Antibody variants against an archaeal THUMP domain

The target is the THUMP domain of a probable tRNA sulfurtransferase from Halobacterium salinarum. The site is a face of beta strands and adjoining loops, with charged side chains beside a patch of phenylalanines.

Target sequence: GRAADAAADTFGVVSASPAVSVAPDLDAISDALAAAARAHYDGGAFAVDARRAGTHDFDSHDVNRVGGDAVWAAVEDDFQPVVDLDDPDITFFVEVRDAEAFVFLTH

Starting antibody Fv: VH: QVQLVQSGAEVKKPGASVKVSCKASGYTFTDYGMHWVRQAPGQGLEWMGYIKASNGNTKYHQNFKDRVTMTRDTSISTAYMELSRLRSDDTAVYYCAREDNDRDDDFWFRYWGQGTTVTVSS VL: DIVMSQSPSSLSASVGDRVTITCKSSQSLLDSKRKLNYLAWYQQKPGKSPKLLIYWAFLRDSGVPDRFSGSGSGTDFTLTISSLQPEDFATYYCQQAYNGVTFGQGTKLEIK

The predicted pose of the binder on its target:
Amino acid sequence: GRAADAAADTFGVVSASPAVSVAPDLDAISDALAAAARAHYDGGAFAVDARRAGTHDFDSHDVNRVGGDAVWAAVEDDFQPVVDLDDPDITFFVEVRDAEAFVFLTH
Amino acid sequence: QVQLVQSGAEVKKPGASVKVSCKASGYTFTDYGMHWVRQAPGQGLEWMGYIKASNGNTKYHQNFKDRVTMTRDTSISTAYMELSRLRSDDTAVYYCAREDNDRDDDFWFRYWGQGTTVTVSS
Amino acid sequence: DIVMSQSPSSLSASVGDRVTITCKSSQSLLDSKRKLNYLAWYQQKPGKSPKLLIYWAFLRDSGVPDRFSGSGSGTDFTLTISSLQPEDFATYYCQQAYNGVTFGQGTKLEIK
């Protein structure tokens, strides 16, 4: 939110959002990514970058694919989104754990 | 609950070898690498290397690569660290620590064994 | 190896104080592609294994109280404890994971 954005601006370096914790399932993660995209995406290239630990019926590649679709869908009405895994302007990170998943970003 | 249980304390003479075990439970052993870190009395933490549980591949820190051997037995979910040609300055607590995720990257250590004290004295 | 230097080596503080510990790396820990710093902080109490507090320089691990915060980028990093509690007296280590693994020499935080 605002406190994290202000802290990042004060340092004048690449910025990271505070992490949001959600249930460790693809629907909850997708909802969090869509919300993060609506709040922070501003028209550049994006990537979704996931890591997973624990036991789940999906892997980190599933998170990247489904999460990427969620980000795209969240912003396509207002922007012409571009995915770039090599040189994104904004990266959405997901760290999936047994009891929760963390969603955060850098740009 | 991830648990790493290490073998008991050892007292060794200079020139001997020691083999410390680390039995893992609460997760799929072959999904994660196992790292070894030691701590001499009153000193900081020193990374020694890792073994990839799925295939046995290792990477050792340069300071140990001529004396350390890391192995594992997937049938009993156990990792081993053997240090040979012991010197008095190898006296330390030896820890196993599991890497954070199953992609063999982003080496953060959330889960540690209880430590094994190895004393090397003449 | 990337050398990790902590400051101070030790300090004394009282319950309720704000405490700042710094960590400086000999090379940048910022990955230009991910824009994340490969830096973690650990707490270790006597006779115990280290406990992960913060990783990616800023991200608190689950269950870590919010009085602990991490900041910094590149080569200069800070762990802050905003209001020191009795259970916070311990030794603190920074750790890089940019290339291999190295730890700082530690900062001992003592009561007084």
């Amino acid at each position: 939110g605002r406190a994290a954005d202000a802290a990042a601006d004060t340092f004048g370096v690449v910025s990271a959002s505070p992490a949001v914790s959600v249930a460790p399932d693809l629907d909850a993660i997708s909802d969090a990514l869509a919300a993060a995209a609506r709040a922070h995406y501003d028209g550049g290239a994006f990537a979704v970058d996931a890591r997973r630990a624990g036991t789940h019926d999906f892997d980190s590649h599933d998170v990247n694919r489904v999460g990427g679709d969620a980000v795209w869908a969240a912003v396509e009405d207002d922007f012409q989104p571009v995915v770039d895994l090599d040189d994104p302007d904004i990266t959405f990170f997901v760290e999936v754990r047994d009891a929760e998943a963390f969603v955060f970003l850098t740009h | 609950q991830v648990q790493l249980v290490q073998s008991g304390a050892e007292v060794k003479k200079p020139g001997a070898s020691v083999k410390v075990s680390c039995k893992a439970s609460g997760y799929t052993f072959t999904d994660y690498g196992m790292h070894w870190v030691r701590q001499a009395p009153g000193q900081g933490l020193e990374w020694m290397g890792y073994i990839k549980a799925s295939n046995g591949n290792t990477k050792y820190h340069q300071n140990f690569k001529d004396r350390v051997t890391m192995t594992r037995d997937t049938s009993i979910s156990t990792a081993y660290m053997e240090l040979s040609r012991l010197r008095s300055d190898d006296t330390a607590v030896y820890y196993c620590a599991r890497e954070d995720n199953d992609r063999d990257d982003d080496f953060w250590f959330r889960y540690w064994g209880q430590g094994t004290t190895v004393t090397v004295s003449s | 190896d990337i050398v990790m230097s902590q400051s101070p080596s030790s300090l004394s503080a009282s319950v309720g104080d704000r405490v700042t510990i710094t960590c400086k790396s000999s090379q940048s820990l910022l990955d230009s592609k991910r824009k994340l710093n490969y830096l973690a902080w650990y707490q270790q109490k006597p006779g115990k294994s280290p406990k992960l507090l913060i990783y990616w320089a800023f991200l608190r691990d689950s269950g870590v109280p919010d009085r602990f915060s991490g900041s910094g980028s590149g080569t200069d990093f800070t762990l802050t404890i905003s209001s020191l509690q009795p259970e916070d007296f311990a030794t603190y280590y920074c750790q890089q994971a940019y290339n291999g693994v190295t730890f700082g020499q530690g900062t001992k935080l003592e009561i007084k």

Nothing here is measured: the structures are predicted, and each effect on binding reflects how a model judges the interface. Numbering runs sequentially along each chain. Antibody residues are marked heavy or light, and the rest are the target's.

At the start, heavy CDR3 meets Arg51, Arg52 and Arg97 with aspartates, while the light chain covers Phe93 and Phe104. Each variant is built on, and compared with, the best so far, the working design.

Swapping heavy Asn101 to Ser and light Asn99 to Asp leaves computed binding about level. The serine lies against Arg51 as the asparagine did, and the aspartate only grazes Arg2. The pose shifts, trading salt bridges, and the starting design stays.

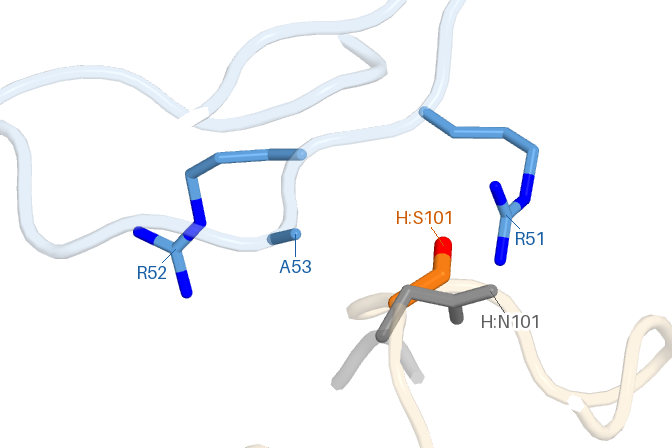
Heavy Asn101 to Ser, with the old side chain gray, the new orange, and target Arg51, Arg52 and Ala53 blue. Only one of the repeated predictions is pictured each time, with dashes for its possible hydrogen bonds; the discussion ignores those that don't recur across predictions.

Heavy Asp100 to His with heavy Asn101 to Ser comes out ahead in the prediction and becomes the working design. The aspartate paired with Arg97 but sat near Glu95, a like charge. Histidine hydrogen-bonds to Glu95 instead, and both new residues touch Ala53. Relieved repulsion may contribute, though the pose also moves.

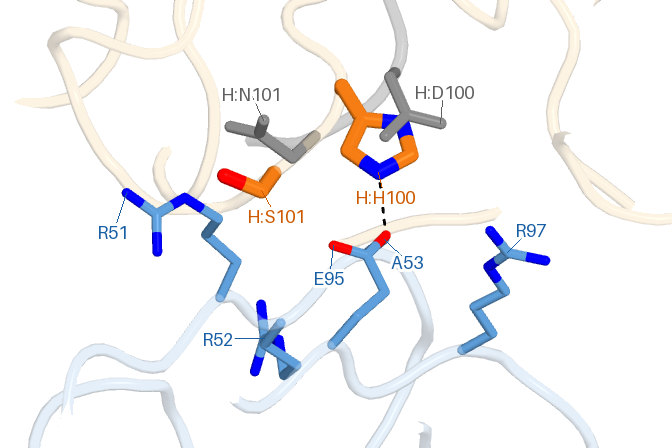
Heavy Asp100 to His and Asn101 to Ser near target Ala53, Glu95 and Arg97.

Computed binding goes up with heavy Glu99 to Gln, heavy Asp105 to Glu, light Leu30 to Phe and light Val101 to Ala, and all four carry forward. Only the glutamate makes steady contact, its extra methylene presumably letting it restore a salt bridge to Arg51. Its share of the gain is unknown.

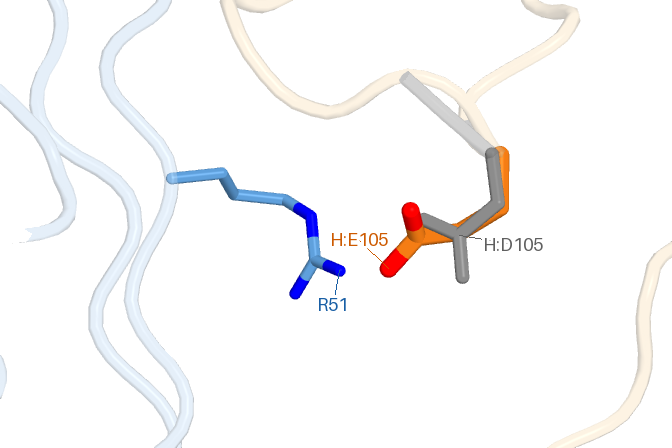
Heavy Asp105 to Glu beside target Arg51.

Light Tyr55 to Arg with light Phe58 to Leu is expected to hurt. The framework tyrosine hydrogen-bonds to both Glu95 and Arg97, whereas arginine pairs with the first but brings positive charge near the second. Leucine loses the ring's packing against Phe11 and Phe104.

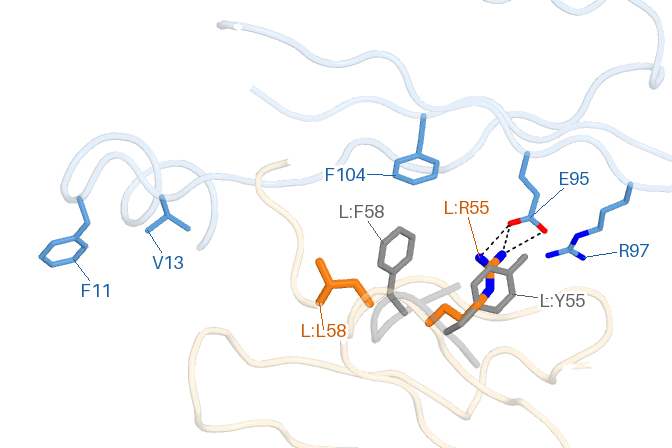
Light Tyr55 to Arg and Phe58 to Leu with target Glu95, Arg97 and Phe104.

Heavy Phe107 to Leu with heavy Arg110 to Lys is expected to help, and both join the working design. Neither new side chain contacts the target steadily. The arginine's salt bridge to Glu95 goes, but so does its closeness to Arg97, and light Leu59 settles onto Phe102. Less repulsion could matter, but the contacts give no clear explanation.

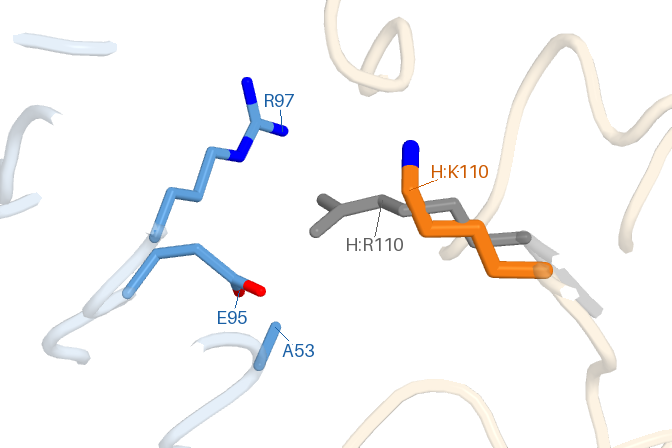
Heavy Arg110 to Lys near target Glu95 and Arg97.

With heavy Asp31 to Glu, Asn57 to Lys, Ser101 to Gly and Arg103 to Ser, computed binding goes down sharply. Heavy Arg103 normally pairs with Asp49, hydrogen-bonds to the Ala50 backbone and lies along Arg51. Serine does none of this in the shifted pose, and glycine gives up further packing on Arg51.

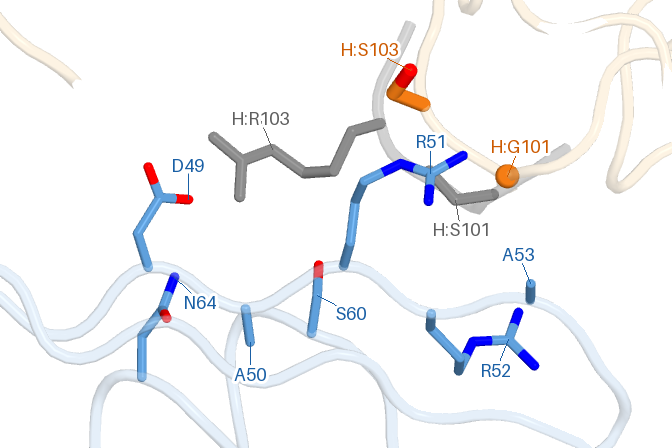
Heavy Arg103 to Ser and Ser101 to Gly with target Asp49, Ala50 and Arg51.

The variant with heavy Asp106 to Gln and light Arg60 to Tyr comes out behind in the prediction. Neutral glutamine forfeits a salt bridge to Arg51. The tyrosine adds contacts with Arg2 and Ala3, but light Leu36 lifts off Phe104 and Thr106, so gains at the edge apparently cannot repay central losses.

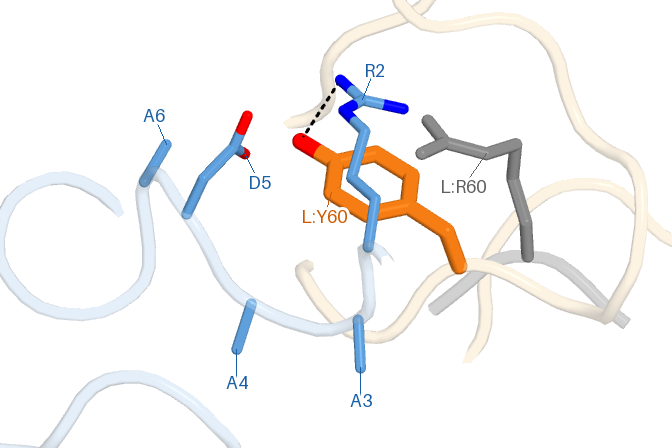
Light Arg60 to Tyr beside target Arg2 and Ala3.

Heavy Arg103 to Lys with light Asp61 to Val is expected to hurt badly. Lysine keeps the Asp49 salt bridge but misses the Ala50 backbone, which arginine's broader guanidinium reaches. Valine loses only a glancing touch on Arg97. The penalty is large for such modest changes, and either swap could contribute.

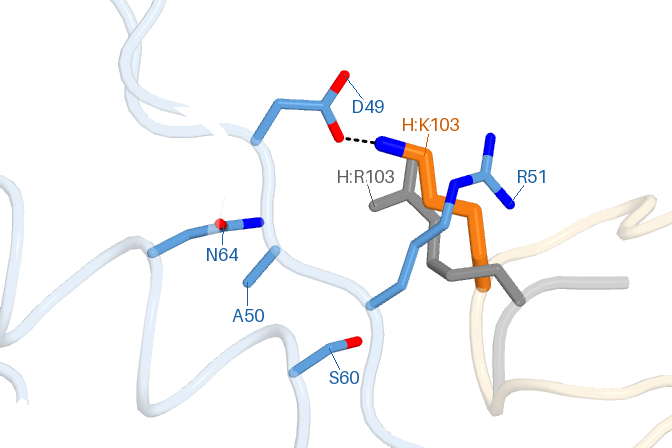
Heavy Arg103 to Lys with target Asp49, Ala50 and Arg51.

Pairing heavy Asp106 to Gln with light Arg34 to Trp sends computed binding far down. Glutamine hydrogen-bonds to Arg51, and tryptophan rests against Asp49, Thr91 and Phe93, but the original salt bridges to Arg51 and Asp49 are gone. Neutral contacts seem a poor replacement here.

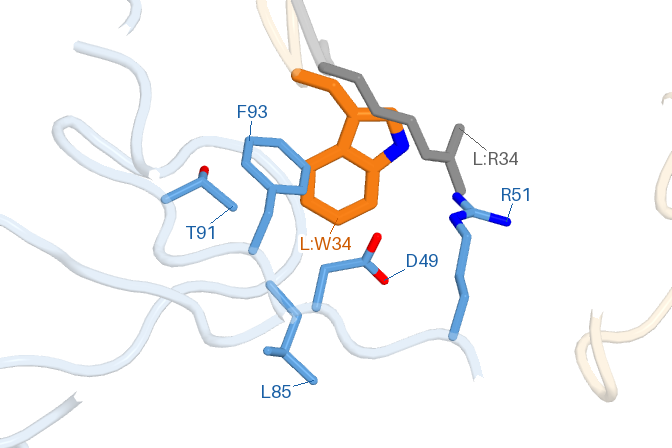
Light Arg34 to Trp with target Asp49, Thr91 and Phe93.

Heavy Asp31 to Glu, His100 to Asp, Arg103 to Thr and Glu105 to Asp together make little predicted difference and are not kept. Threonine drops the Asp49 pairing, but the pose shifts and heavy Asp100 bridges Arg51 and Arg97, perhaps compensating.

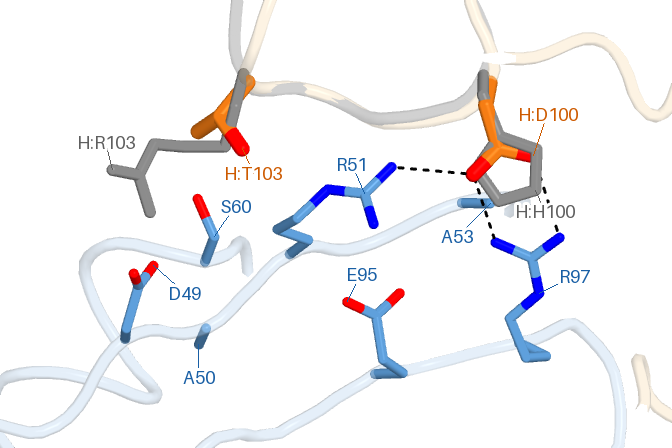
Heavy Arg103 to Thr and His100 to Asp near target Asp49, Arg51 and Arg97.

The prediction puts heavy Asp102 to Asn with light Tyr55 to His far behind. Asparagine still holds Arg52 but loses the packing and backbone hydrogen bond at Ser60. The shorter histidine keeps Glu95 without bonding to Arg97. Both original residues link two target positions, which may be their value.

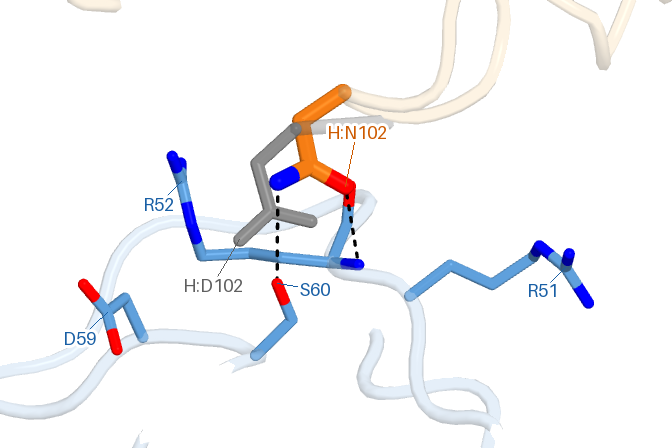
Heavy Asp102 to Asn with target Arg52 and Ser60.

Computed binding holds roughly steady with heavy Asp31 to Glu, His100 to Asp, Ser101 to Asp and Arg103 to Thr, so the working design stands. In a shifted pose the new aspartates pair with Arg97 and Arg51, and threonine hydrogen-bonds to Arg51. These may offset salt bridges lost at heavy positions 31, 103 and 106.

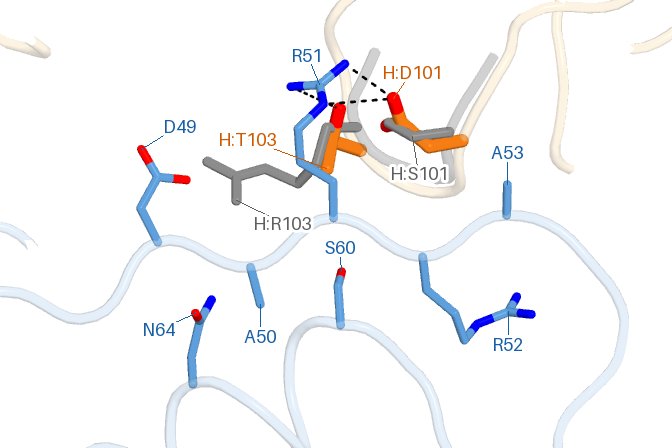
Heavy Arg103 to Thr and Ser101 to Asp with target Asp49, Arg51 and Arg52.

Reverting heavy His100 to Asp and light Phe30 to Leu comes out slightly behind in the prediction. The histidine by now only skims the target, while aspartate bridges Arg51 and Arg97. But the pose moves, and heavy Asp31 and Tyr32 lose bonds to Arg52 and Gly54, possibly cancelling that gain. The leucine makes only faint contact.

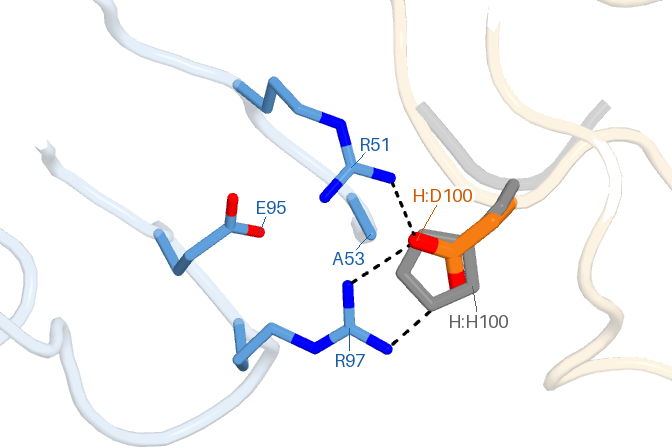
Heavy His100 to Asp near target Arg51, Glu95 and Arg97.

Light Arg34 to His, Phe58 to Tyr, Leu59 to Tyr and Ser62 to Tyr are together expected to hurt greatly. The tyrosines find Ala16, Ser17 and Arg97 as the pose shifts, while histidine reduces the Asp49 salt bridge to a hydrogen bond. Added aromatic contact again seems unable to replace that charge.

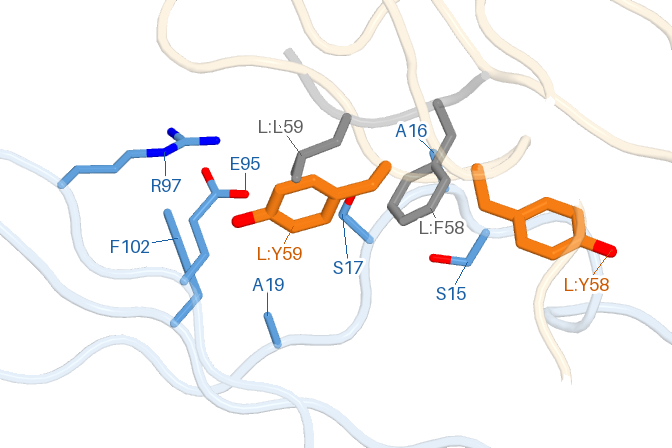
Light Leu59 to Tyr and Phe58 to Tyr with target Ala16, Ser17 and Phe102.

For heavy His100 to Asp with heavy Arg103 to Ser, computed binding goes down. Aspartate again bridges Arg51 and Arg97 in a shifted pose, but serine lets go of Asp49 and Ala50. The similar threonine variants held level, though their other swaps cloud the comparison.

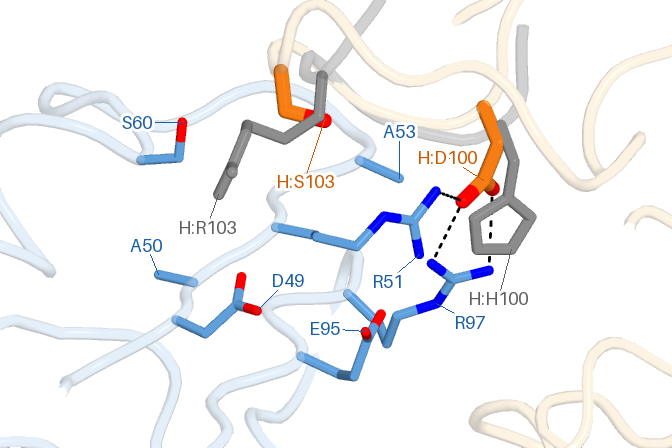
Heavy Arg103 to Ser and His100 to Asp with target Asp49, Arg51 and Arg97.

A variant combining heavy Arg103 to Ser, heavy Lys110 to Tyr, light Arg34 to Phe and light Asp61 to Leu falls far behind in the prediction. Asp49 loses both its arginine partners, a likely cause, although the phenylalanine still lies against Phe93. The tyrosine and leucine add no firm contact.

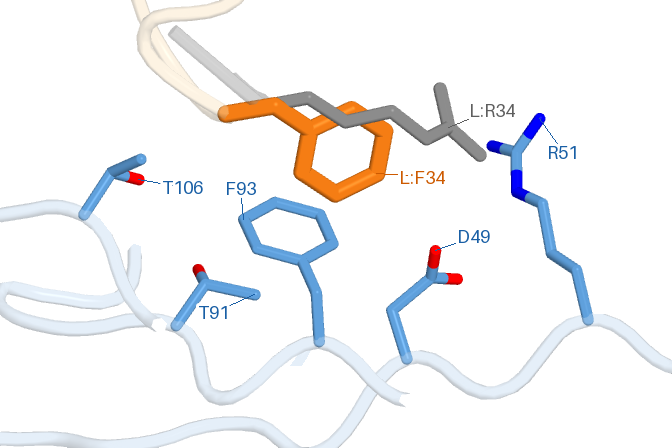
Light Arg34 to Phe with target Asp49, Phe93 and Thr106.

Heavy His100 to Asp, Ser101 to Gly and Arg103 to Ser, plus light Asp31 to Asn, lower computed binding steeply. Aspartate gains Arg97, but serine loses Asp49, glycine leaves Arg51, and heavy Asp102 trades close contacts with Arg52 for a salt bridge. The asparagine has no steady contact. Both glycine variants fare very poorly, perhaps because the loop becomes too flexible.

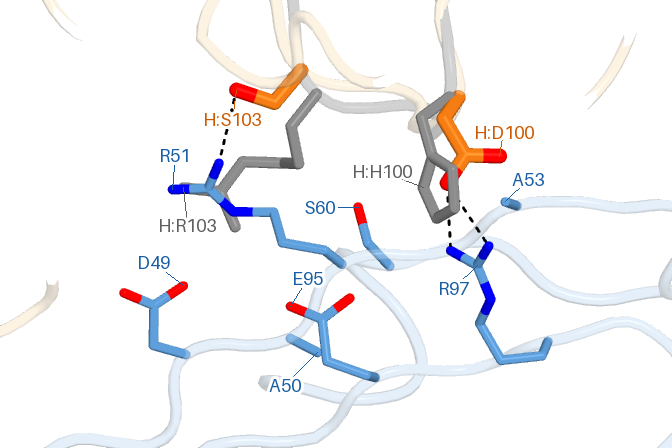
Heavy Arg103 to Ser and His100 to Asp near target Asp49, Ala50 and Arg97.

Heavy Arg103 to Ser with light Phe30 to Leu is expected to hurt. Serine still touches Arg51 but reaches neither Asp49 nor Ala50. Since leucine merely brushes Val14, the missing arginine is the likelier cause.

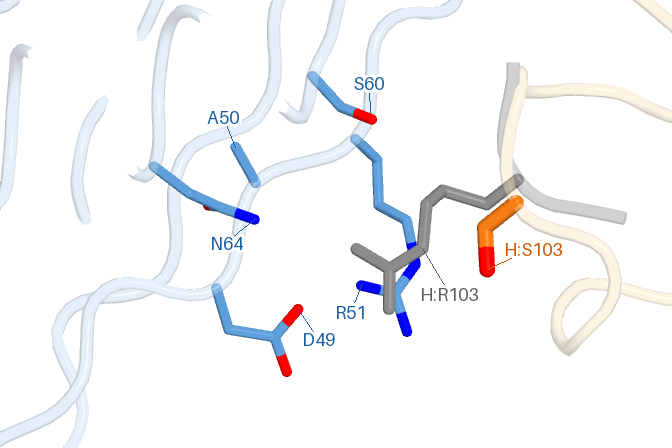
Heavy Arg103 to Ser with target Asp49, Ala50 and Arg51.

The best design overall carries heavy Gln99, His100, Ser101, Glu105, Leu107 and Lys110 with light Phe30 and Ala101. It comes out far ahead of the start in the prediction, with a confidently modelled interface.

Final sequence: VH: QVQLVQSGAEVKKPGASVKVSCKASGYTFTDYGMHWVRQAPGQGLEWMGYIKASNGNTKYHQNFKDRVTMTRDTSISTAYMELSRLRSDDTAVYYCARQHSDRDEDLWFKYWGQGTTVTVSS VL: DIVMSQSPSSLSASVGDRVTITCKSSQSLFDSKRKLNYLAWYQQKPGKSPKLLIYWAFLRDSGVPDRFSGSGSGTDFTLTISSLQPEDFATYYCQQAYNGATFGQGTKLEIK

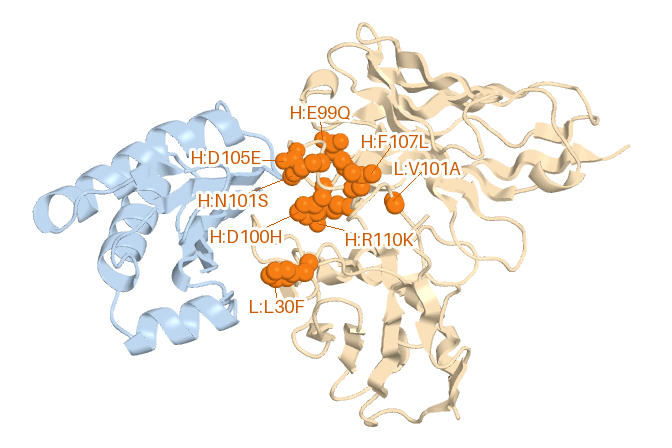
The final complex, target pale blue and antibody pale orange, with side chains that differ from the start as orange spheres.

Because the swaps came in groups, preferences at single positions remain inferences. The predictions favor arginines at light 34 and heavy 103 facing Asp49, and aspartates at heavy 31, 102 and 106 to hold Arg51, Arg52 and Ser60. They favor light Tyr55 spanning Glu95 and Arg97, and hydrophobic light Leu36, Phe58 and Leu59 over the phenylalanine patch. Near Glu95 and Arg97, neutral hydrogen-bonding groups look safest, since a charge that attracts one can repel the other.

They disfavor rings at light 34, glycine at heavy 101, and amides at heavy 102 or 106. At heavy 103, serine and even lysine appear only in losing variants, while threonine breaks even alongside added acids. Extra contacts at the rim are not expected to repay the loss of the central charge pairs.